# Designing a minibinder for an AlpA family phage regulatory protein

The target is an AlpA family phage regulatory protein from Hyphomicrobiales.

Target sequence: MSQKLIDYADLSEKGINASMVTLWRWEKAGKFPRRVRVSHLKVAWVEDEVDRHIAARIAARPARVAECAA

Starting binder sequence: QHKKLSEKELTELLQDFIFLFMDQIDKIIDKDEDAKEFLRKVEEFEKNGKKNSRKMMKIMLKYGKKFRKYFLESSKEARKSWKIHISLFKKQQ

Predicted complex (target, then binder):
């Protein structure tokens, strides 16, 4: 069973480059996995939940990505 | 043992405390001017690449004082976390 916990810095490495304020608002709105308190001095996220969130974003994008310009 | 924290260690503690802090002032964040200013300070800290961790620590102590009642009225776990963060930060001054 793989329930690895990751911290805020690890989110950036996964491509989640949101500010702390933005993440907090996303969590309140149900638009991002909820934090888990690891200790009195540390919060984290479950890596599998973050990975599933990213996969859902990828699955929701338009079918013809090549015509979208940044 | 209360050794001096590195900038990285202090930054990590700040990040954890900022999330806790925002949770505790959630109900007033859109209507209290001190709470709005706290969020602006958090955004400024992030824009500077989290380089000014000692400045942000002092900001957390200041706003921790201003919003003490919300922490005292919070859950047992949130109160305990708040007290530990404040104690550690005071020792780093």
């Amino acid at each position: 069973m793989s329930q690895k916990l990751i911290d805020y810095a690890d989110l950036s490495e996964k491509g989640i480059n949101a500010s702390m304020v933005t993440l907090w608002r996303w969590e309140k709105a149900g638009k991002f996995p909820r934090r888990v308190r690891v200790s009195h001095l540390k919060v984290a996220w479950v890596e599998d939940e973050v990975d599933r969130h990213i996969a859902a974003r990828i699955a929701a994008r338009p079918a013809r990505v090549a015509e979208c310009a940044a | 043992q209360h050794k001096k924290l590195s900038e990285k260690e202090l930054t990590e503690l700040l990040q954890d405390f900022i999330f806790l802090f925002m949770d505790q002032i959630d109900k007033i964040i859109d209507k209290d001017e001190d709470a709005k200013e706290f969020l602006r300070k958090v955004e400024e800290f992030e824009k500077n690449g989290k380089k000014n961790s000692r400045k942000m620590m002092k900001i957390m102590l200041k706003y921790g004082k201003k919003f003490r009642k919300y922490f005292l009225e919070s859950s047992k776990e949130a109160r305990k976390s708040w007290k530990i963060h404040i104690s550690l930060f005071k020792k780093q001054q």

Every structure here is computed, and each verdict on binding comes from those models rather than from measurement.

## The binder's first helix and its neighbours

Problem: How does a binder mutant with Phe19Trp, Phe45Trp and Ser81His compare with the starting design, the initial parent sequence?

Solution: It is predicted to impair binding severely. In the first helix, Phe19 rests against the target's Met20, Leu23, Arg35 and Trp45, and tryptophan adds Trp24 and Val43. However, the binder's position 45 lets go of target Met20, and His81 trades a hydrogen bond to the target's His40 backbone for one to Arg37. The parent sequence stays.

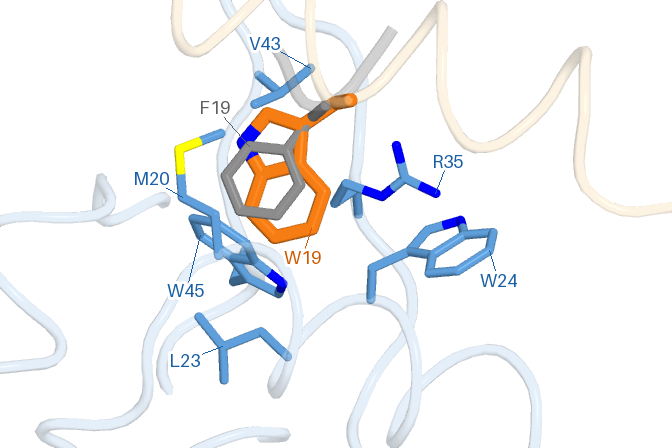
Phe19Trp beside target Met20, Leu23, Trp24, Arg35, Val43 and Trp45, with the old side chain gray, the new one orange and target residues blue. These views use one predicted model apiece and draw its polar contacts as dashes; the description keeps to bonds found in a majority of the models.

Problem: What happens with Ile18Tyr, Leu20Met and Lys80Tyr?

Solution: The prediction is impaired binding. Tyr18 keeps isoleucine's contact with target Met20 and adds Val21, while the other substitutions leave their contacts much as before. The binder's Met22 and Ile29 lose packing on the target's Met20, Val21 and Trp24, so the larger ring may displace useful neighbours.

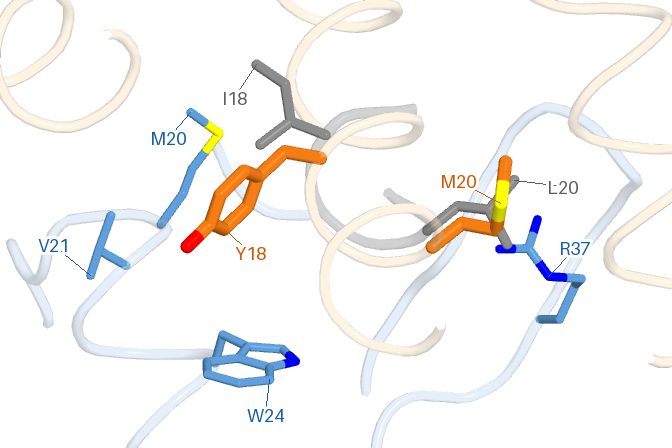
Ile18Tyr and Leu20Met with target Met20, Val21, Trp24 and Arg37.

Problem: What do Gln15Leu, Phe19Trp and Lys80Arg do together?

Solution: They are predicted to impair binding. Leu15 retains glutamine's contact with target Met20 but loses Tyr8, and Arg80 lies against target His40 as lysine does. Trp19 again spreads more widely, while binder Phe45 leaves target Met20. Broader contact at one position need not improve the whole interface.

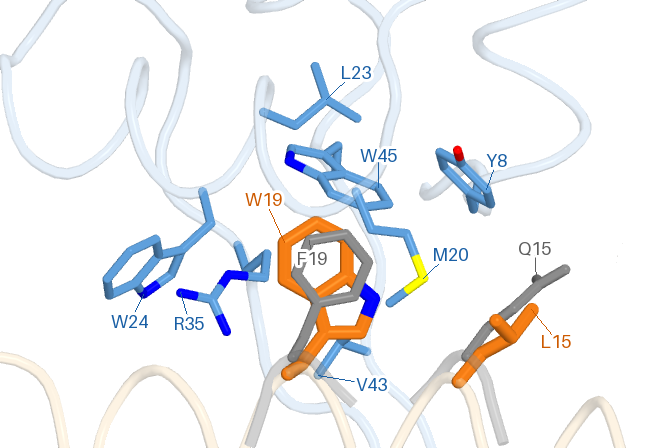
Phe19Trp and Gln15Leu with target Tyr8, Met20, Leu23, Trp24, Arg35, Val43 and Trp45.

Problem: How does the binder fare with Asp16His, Phe19Trp and Lys50Tyr?

Solution: Predicted binding is impaired. His16 moves aspartate's hydrogen bond from the target's Val43 backbone to that of Leu41. Tyr50 bonds to target Tyr8, but binder Glu46 stops doing so. Trp19 gains target Trp24 and loses Leu23. In all three Trp19 mutants, other binder residues lose their hold on target Met20, suggesting that the ring is too bulky.

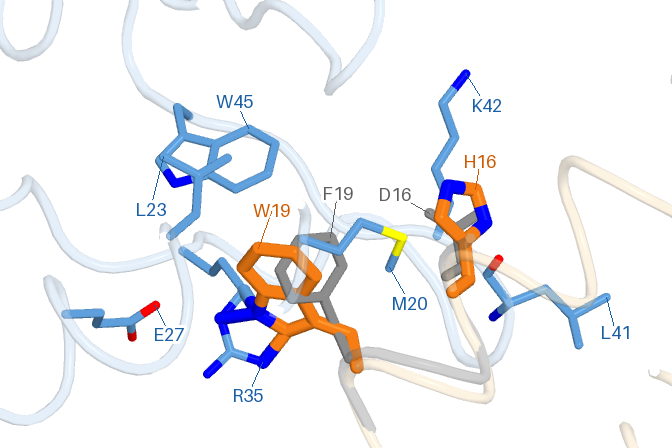
Phe19Trp and Asp16His with target Met20, Leu23, Arg35, Leu41, Lys42 and Trp45.

## Around the target's Met20 and Trp24

Problem: What follows from Phe19Glu, Glu43Ser and Ser81Gly?

Solution: These substitutions are predicted to impair binding greatly, and the mutant cannot be placed reliably on the target. Glutamate puts a charge where Phe19 meets mostly nonpolar side chains, a plausible cause. Glycine also removes the hydroxyl of Ser81 beside target His40, whereas binder Glu43 only grazes target Val21 to begin with.

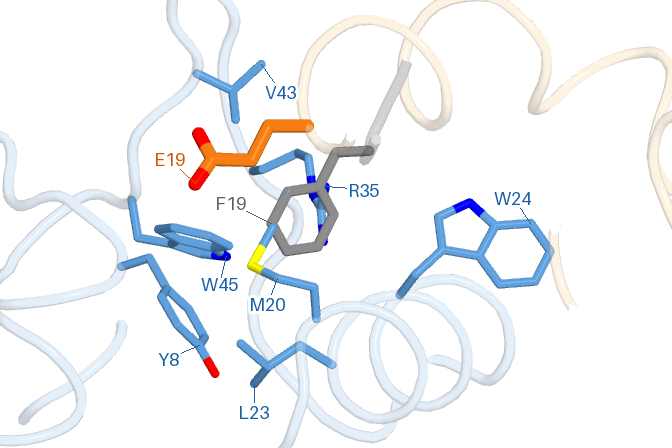
Phe19Glu with target Tyr8, Met20, Leu23, Trp24, Arg35, Val43 and Trp45.

Problem: What is the effect of Asp26Thr, Glu43Tyr and Glu46Met?

Solution: The model predicts sharply impaired binding and finds no dependable arrangement for the complex. In the parent sequence, Asp26 forms a salt bridge with target Lys28, and Glu46 hydrogen-bonds to target Tyr8 and the Met20 backbone. Threonine lacks the charge and methionine bonds poorly, so two polar anchors probably disappear together.

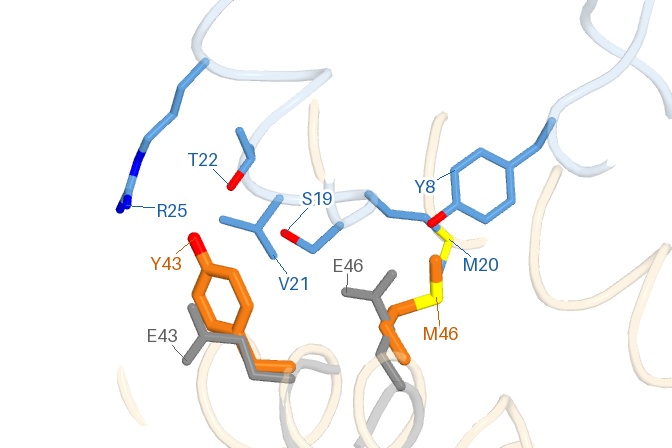
Glu46Met and Glu43Tyr, overlaid on the parent's pose, with target Tyr8, Ser19, Met20, Val21, Thr22 and Arg25.

Problem: How do Leu13Gln, Asp23Glu and Leu39Ala change matters?

Solution: A large impairment of binding is predicted, with the binder's position left uncertain. The two leucines normally cover the target's Leu41 and Val21, which a polar glutamine and a small alanine may do less well. Binder Asp23 bonds to target Trp24 and pairs with Arg35, and glutamate's extra carbon may misplace that charge.

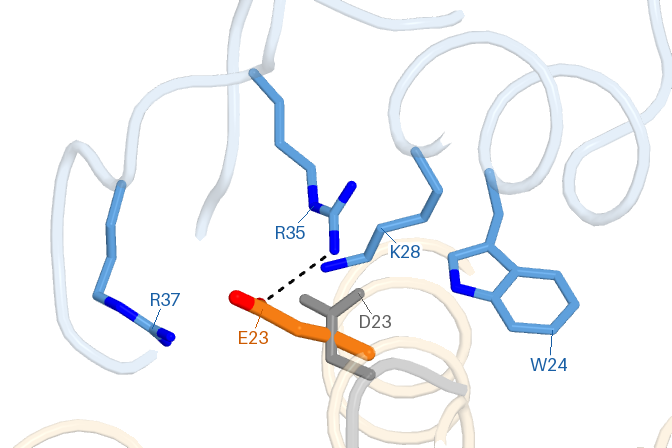
Asp23Glu with target Trp24, Lys28, Arg35 and Arg37.

Problem: What about Phe19Lys, Met22Gln and Glu46Asn?

Solution: This mutant is predicted to impair binding heavily, and no trustworthy complex emerges. All three original residues touch target Met20, and Met22 also covers Val21 and Trp24. Charged or polar replacements at 19 and 22 probably suit this hydrophobic surface poorly, and the shorter Asn46 may miss glutamate's hydrogen bonds.

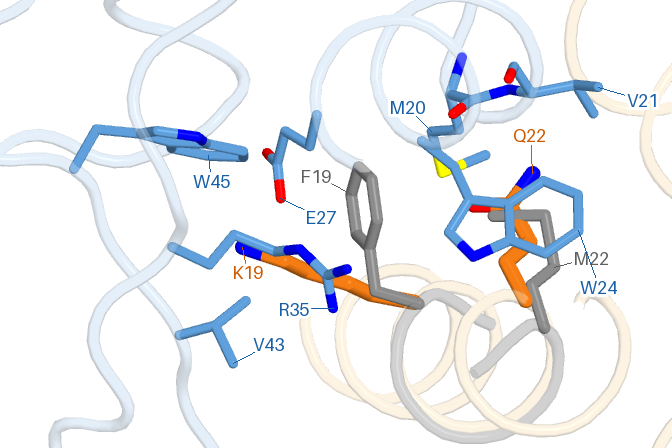
Phe19Lys and Met22Gln, overlaid on the parent's pose, with target Met20, Val21, Trp24, Arg35, Val43 and Trp45.

## The target's His40 loop and flanking strands

Problem: How does a mutant with Asp16Glu, Ile29Asn and Ser81Asn perform?

Solution: It is predicted to impair binding. Glu16 keeps aspartate's contacts and adds a salt bridge to target Lys42, but Asn29 gives up isoleucine's packing on target Trp24. Asn81 bonds to target His40 itself instead of its backbone. Binder Asp23 also loses its bond to Trp24, so losses there may outweigh the new charge pair.

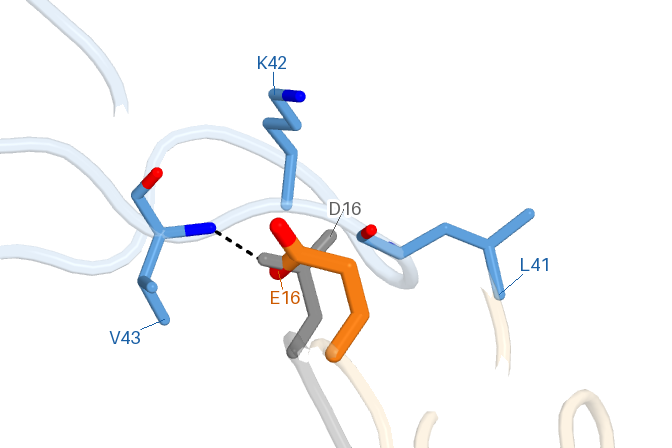
Asp16Glu with target Leu41, Lys42 and Val43.

Problem: What results from Gln15Arg, Asp16Ser and Met22Leu?

Solution: Together they are predicted to improve binding. Arg15 preserves packing on target Tyr8 and Met20, and Leu22 keeps Val21 and Trp24 while releasing Met20. Ser16 bonds to the target's Leu41 backbone instead of Val43's, and its small size may let the helix sit closer. The gain comes although binder Glu46 loses its bond to target Tyr8 and binder Glu12 nears the like-charged target Asp7. No substitution can be credited alone, and all three enter the parent sequence.

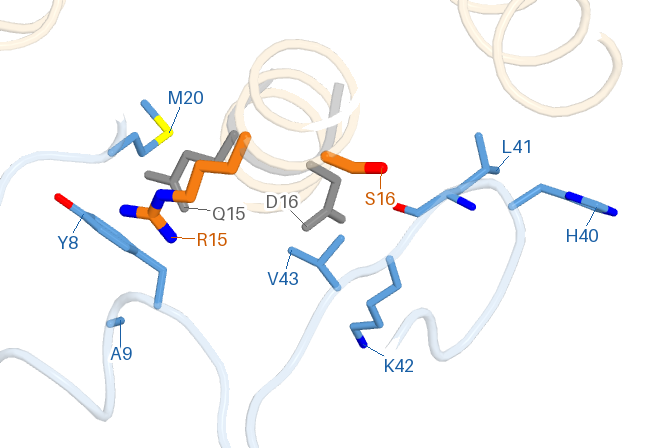
Asp16Ser and Gln15Arg with target Tyr8, Met20, His40, Leu41, Lys42 and Val43.

Problem: What do Ile18Met, Glu77Asp and Ser81Asn do to this new parent sequence?

Solution: Binding is predicted to be strongly impaired. Met18 still touches target Met20, but Asp77 loses glutamate's faint contact with target His40. Asn81 again forfeits serine's bond to the His40 backbone, bonding to the side chain instead. Binder Leu22 and Ile84 also slip off target Val21 and Leu41, respectively, suggesting a poorer fit at both patches.

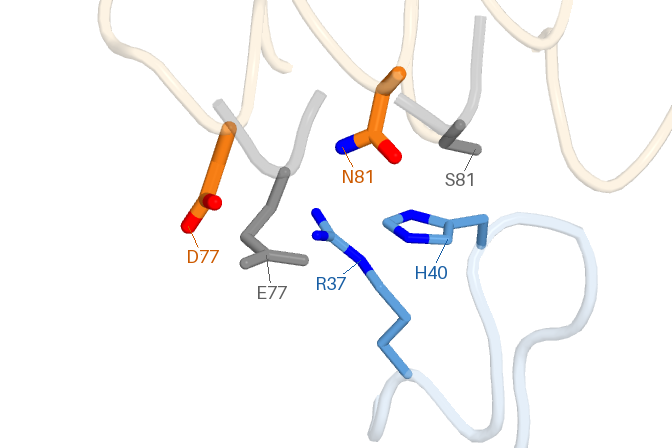
Ser81Asn and Glu77Asp with target Arg37 and His40.

Problem: How do Glu73Ser, Lys80Leu and Ile84Ala affect the complex?

Solution: The prediction is improved binding. Position 73 makes no lasting target contact before or after. In the fourth helix, Leu80 replaces lysine against target His40, while Ala84 keeps Leu41 and releases His40. Binder Ser81 now bonds to target Arg37, as does Ser16, which also bonds to the Leu41 and Lys42 backbone. Trimming these side chains may let the serines settle, although binder Ser16 and Leu88 lose packing on Leu41. This mutant becomes the parent sequence.

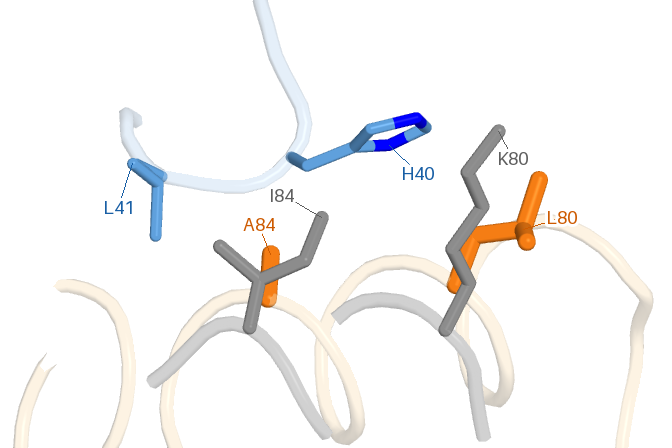
Ile84Ala and Lys80Leu with target His40 and Leu41.

## Near the target's Arg37, Arg35 and Tyr8

Problem: What comes of Ser16Asn, Leu20Phe and Glu46Gln?

Solution: They are predicted to impair binding. Phe20 reaches target Arg37, His40, Leu41 and Val43, where leucine only brushes Arg37, and Gln46 restores a bond to target Tyr8. However, Asn16 exchanges serine's network for a bond to the target's Val43 backbone, and binder Ser81 loses Arg37. The added packing apparently does not repay those losses.

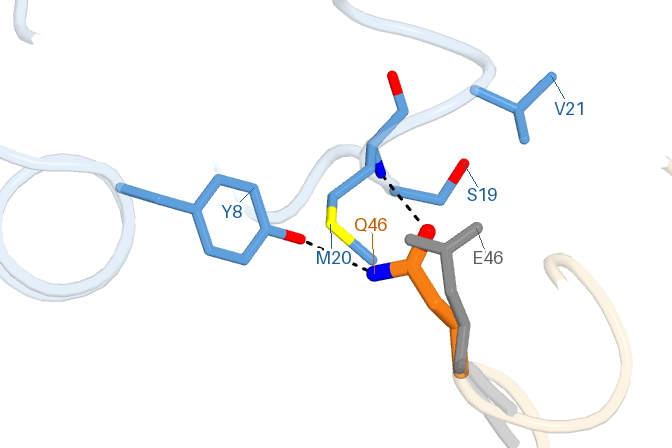
Glu46Gln with target Tyr8, Ser19, Met20 and Val21.

Problem: How does the combination of Arg15Leu, Leu20Phe and Asp26Glu fare?

Solution: The model predicts greatly impaired binding. Leu15 keeps arginine's packing partners, but Glu26 loses the salt bridge to target Lys28, which binder Asp23 picks up. Phe20 again presses on target Arg37, and both Ser16 and Ser81 of the binder lose their bonds to it. The ring may be crowding that arginine.

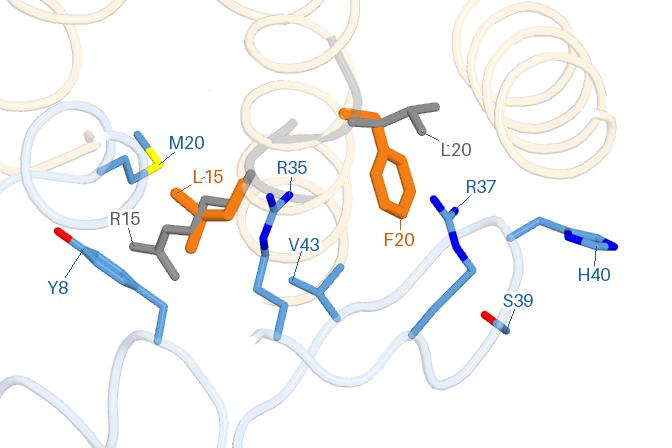
Leu20Phe and Arg15Leu with target Tyr8, Met20, Arg35, Arg37, His40 and Val43.

Problem: What is the outcome of Leu20Trp, Leu22Tyr and Ser81Trp?

Solution: Here predicted binding is impaired. Tyr22 adds target Met20 to leucine's contacts, while Trp20 still only skims target Arg37. Trp81 loses serine's bonds to Arg37 and the His40 backbone, hardly meeting either, and binder Ser16 loses its bonds to Arg37 and Leu41. Bulky rings seem ill suited to this polar network.

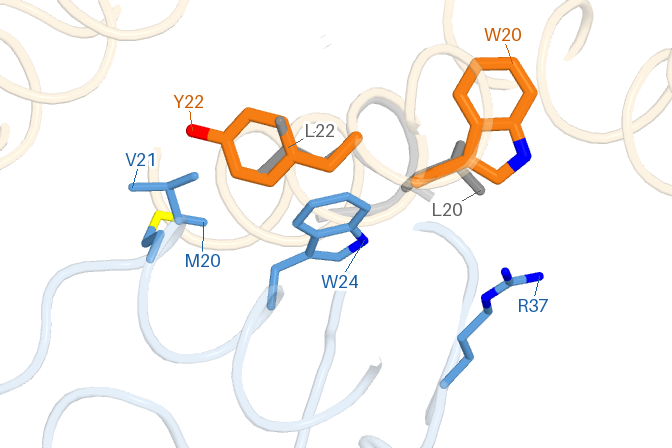
Leu22Tyr and Leu20Trp with target Met20, Val21, Trp24 and Arg37.

Problem: What happens with Asp23Glu, Glu46Val and Glu77Lys?

Solution: The mutant is predicted to impair binding substantially. Glu23 loses aspartate's bond to target Trp24 and its salt bridge with Arg35. Val46 keeps target Ser19, but its side chain cannot bond to the Met20 backbone. Lys77 leaves target Arg37, possibly repelled by the like charge. The parent sequence stays.

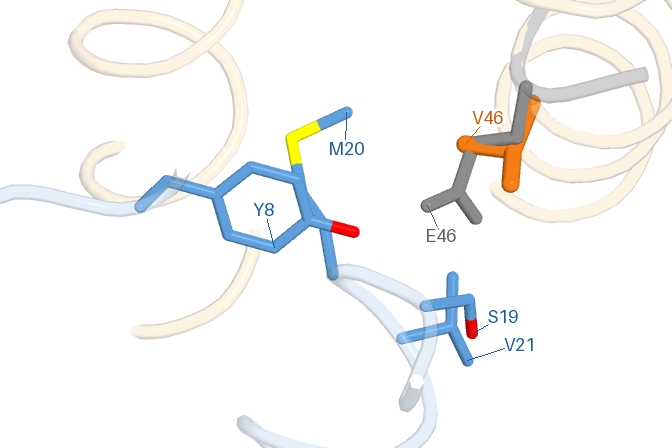
Glu46Val with target Tyr8, Ser19, Met20 and Val21.

## What the target wants from a binder

The best design carries Gln15Arg, Asp16Ser, Met22Leu, Glu73Ser, Lys80Leu and Ile84Ala. It is predicted to improve binding over the start, and its interface is modelled with confidence.

Best binder sequence: QHKKLSEKELTELLRSFIFLFLDQIDKIIDKDEDAKEFLRKVEEFEKNGKKNSRKMMKIMLKYGKKFRKYFLSSSKEARLSWKAHISLFKKQQ

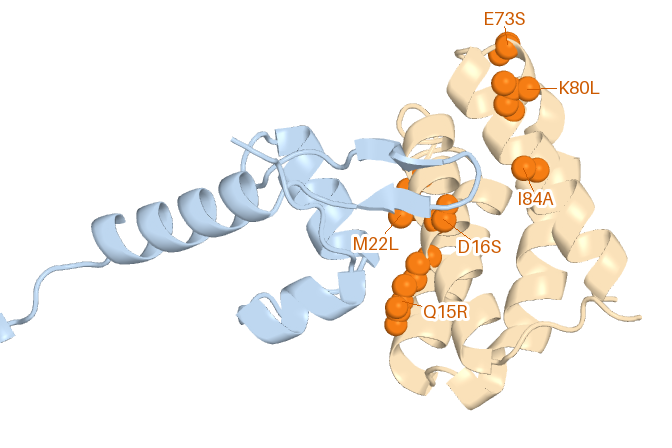
The whole final complex, with the target pale blue, the binder pale orange and side chains that differ from the start as orange spheres.

Because substitutions come in groups, each single-position preference is an inference. The predictions favor a hydrophobic centre, with binder Phe19 against target Met20, Leu23 and Trp45, and binder Ile18, Leu22, Leu39 and Phe45 covering the target's Met20, Val21 and Trp24. Binder Arg15 rests on target Tyr8 and Met20.

Around this centre, they favor acids of the right length: binder Asp23 for target Trp24 and Arg35, Asp26 for Lys28, and Glu46 for the Met20 backbone. At the target's Arg37 and the stretch from His40 to Lys42, they favor small hydrogen-bonding serines at binder positions 16 and 81, flanked by nonpolar Leu13, Leu80 and Ala84.

The predictions argue against tryptophan or a charge at binder position 19, aromatic rings at 20, longer acids at 23 and 26, and replacing either serine, even when the change adds contacts.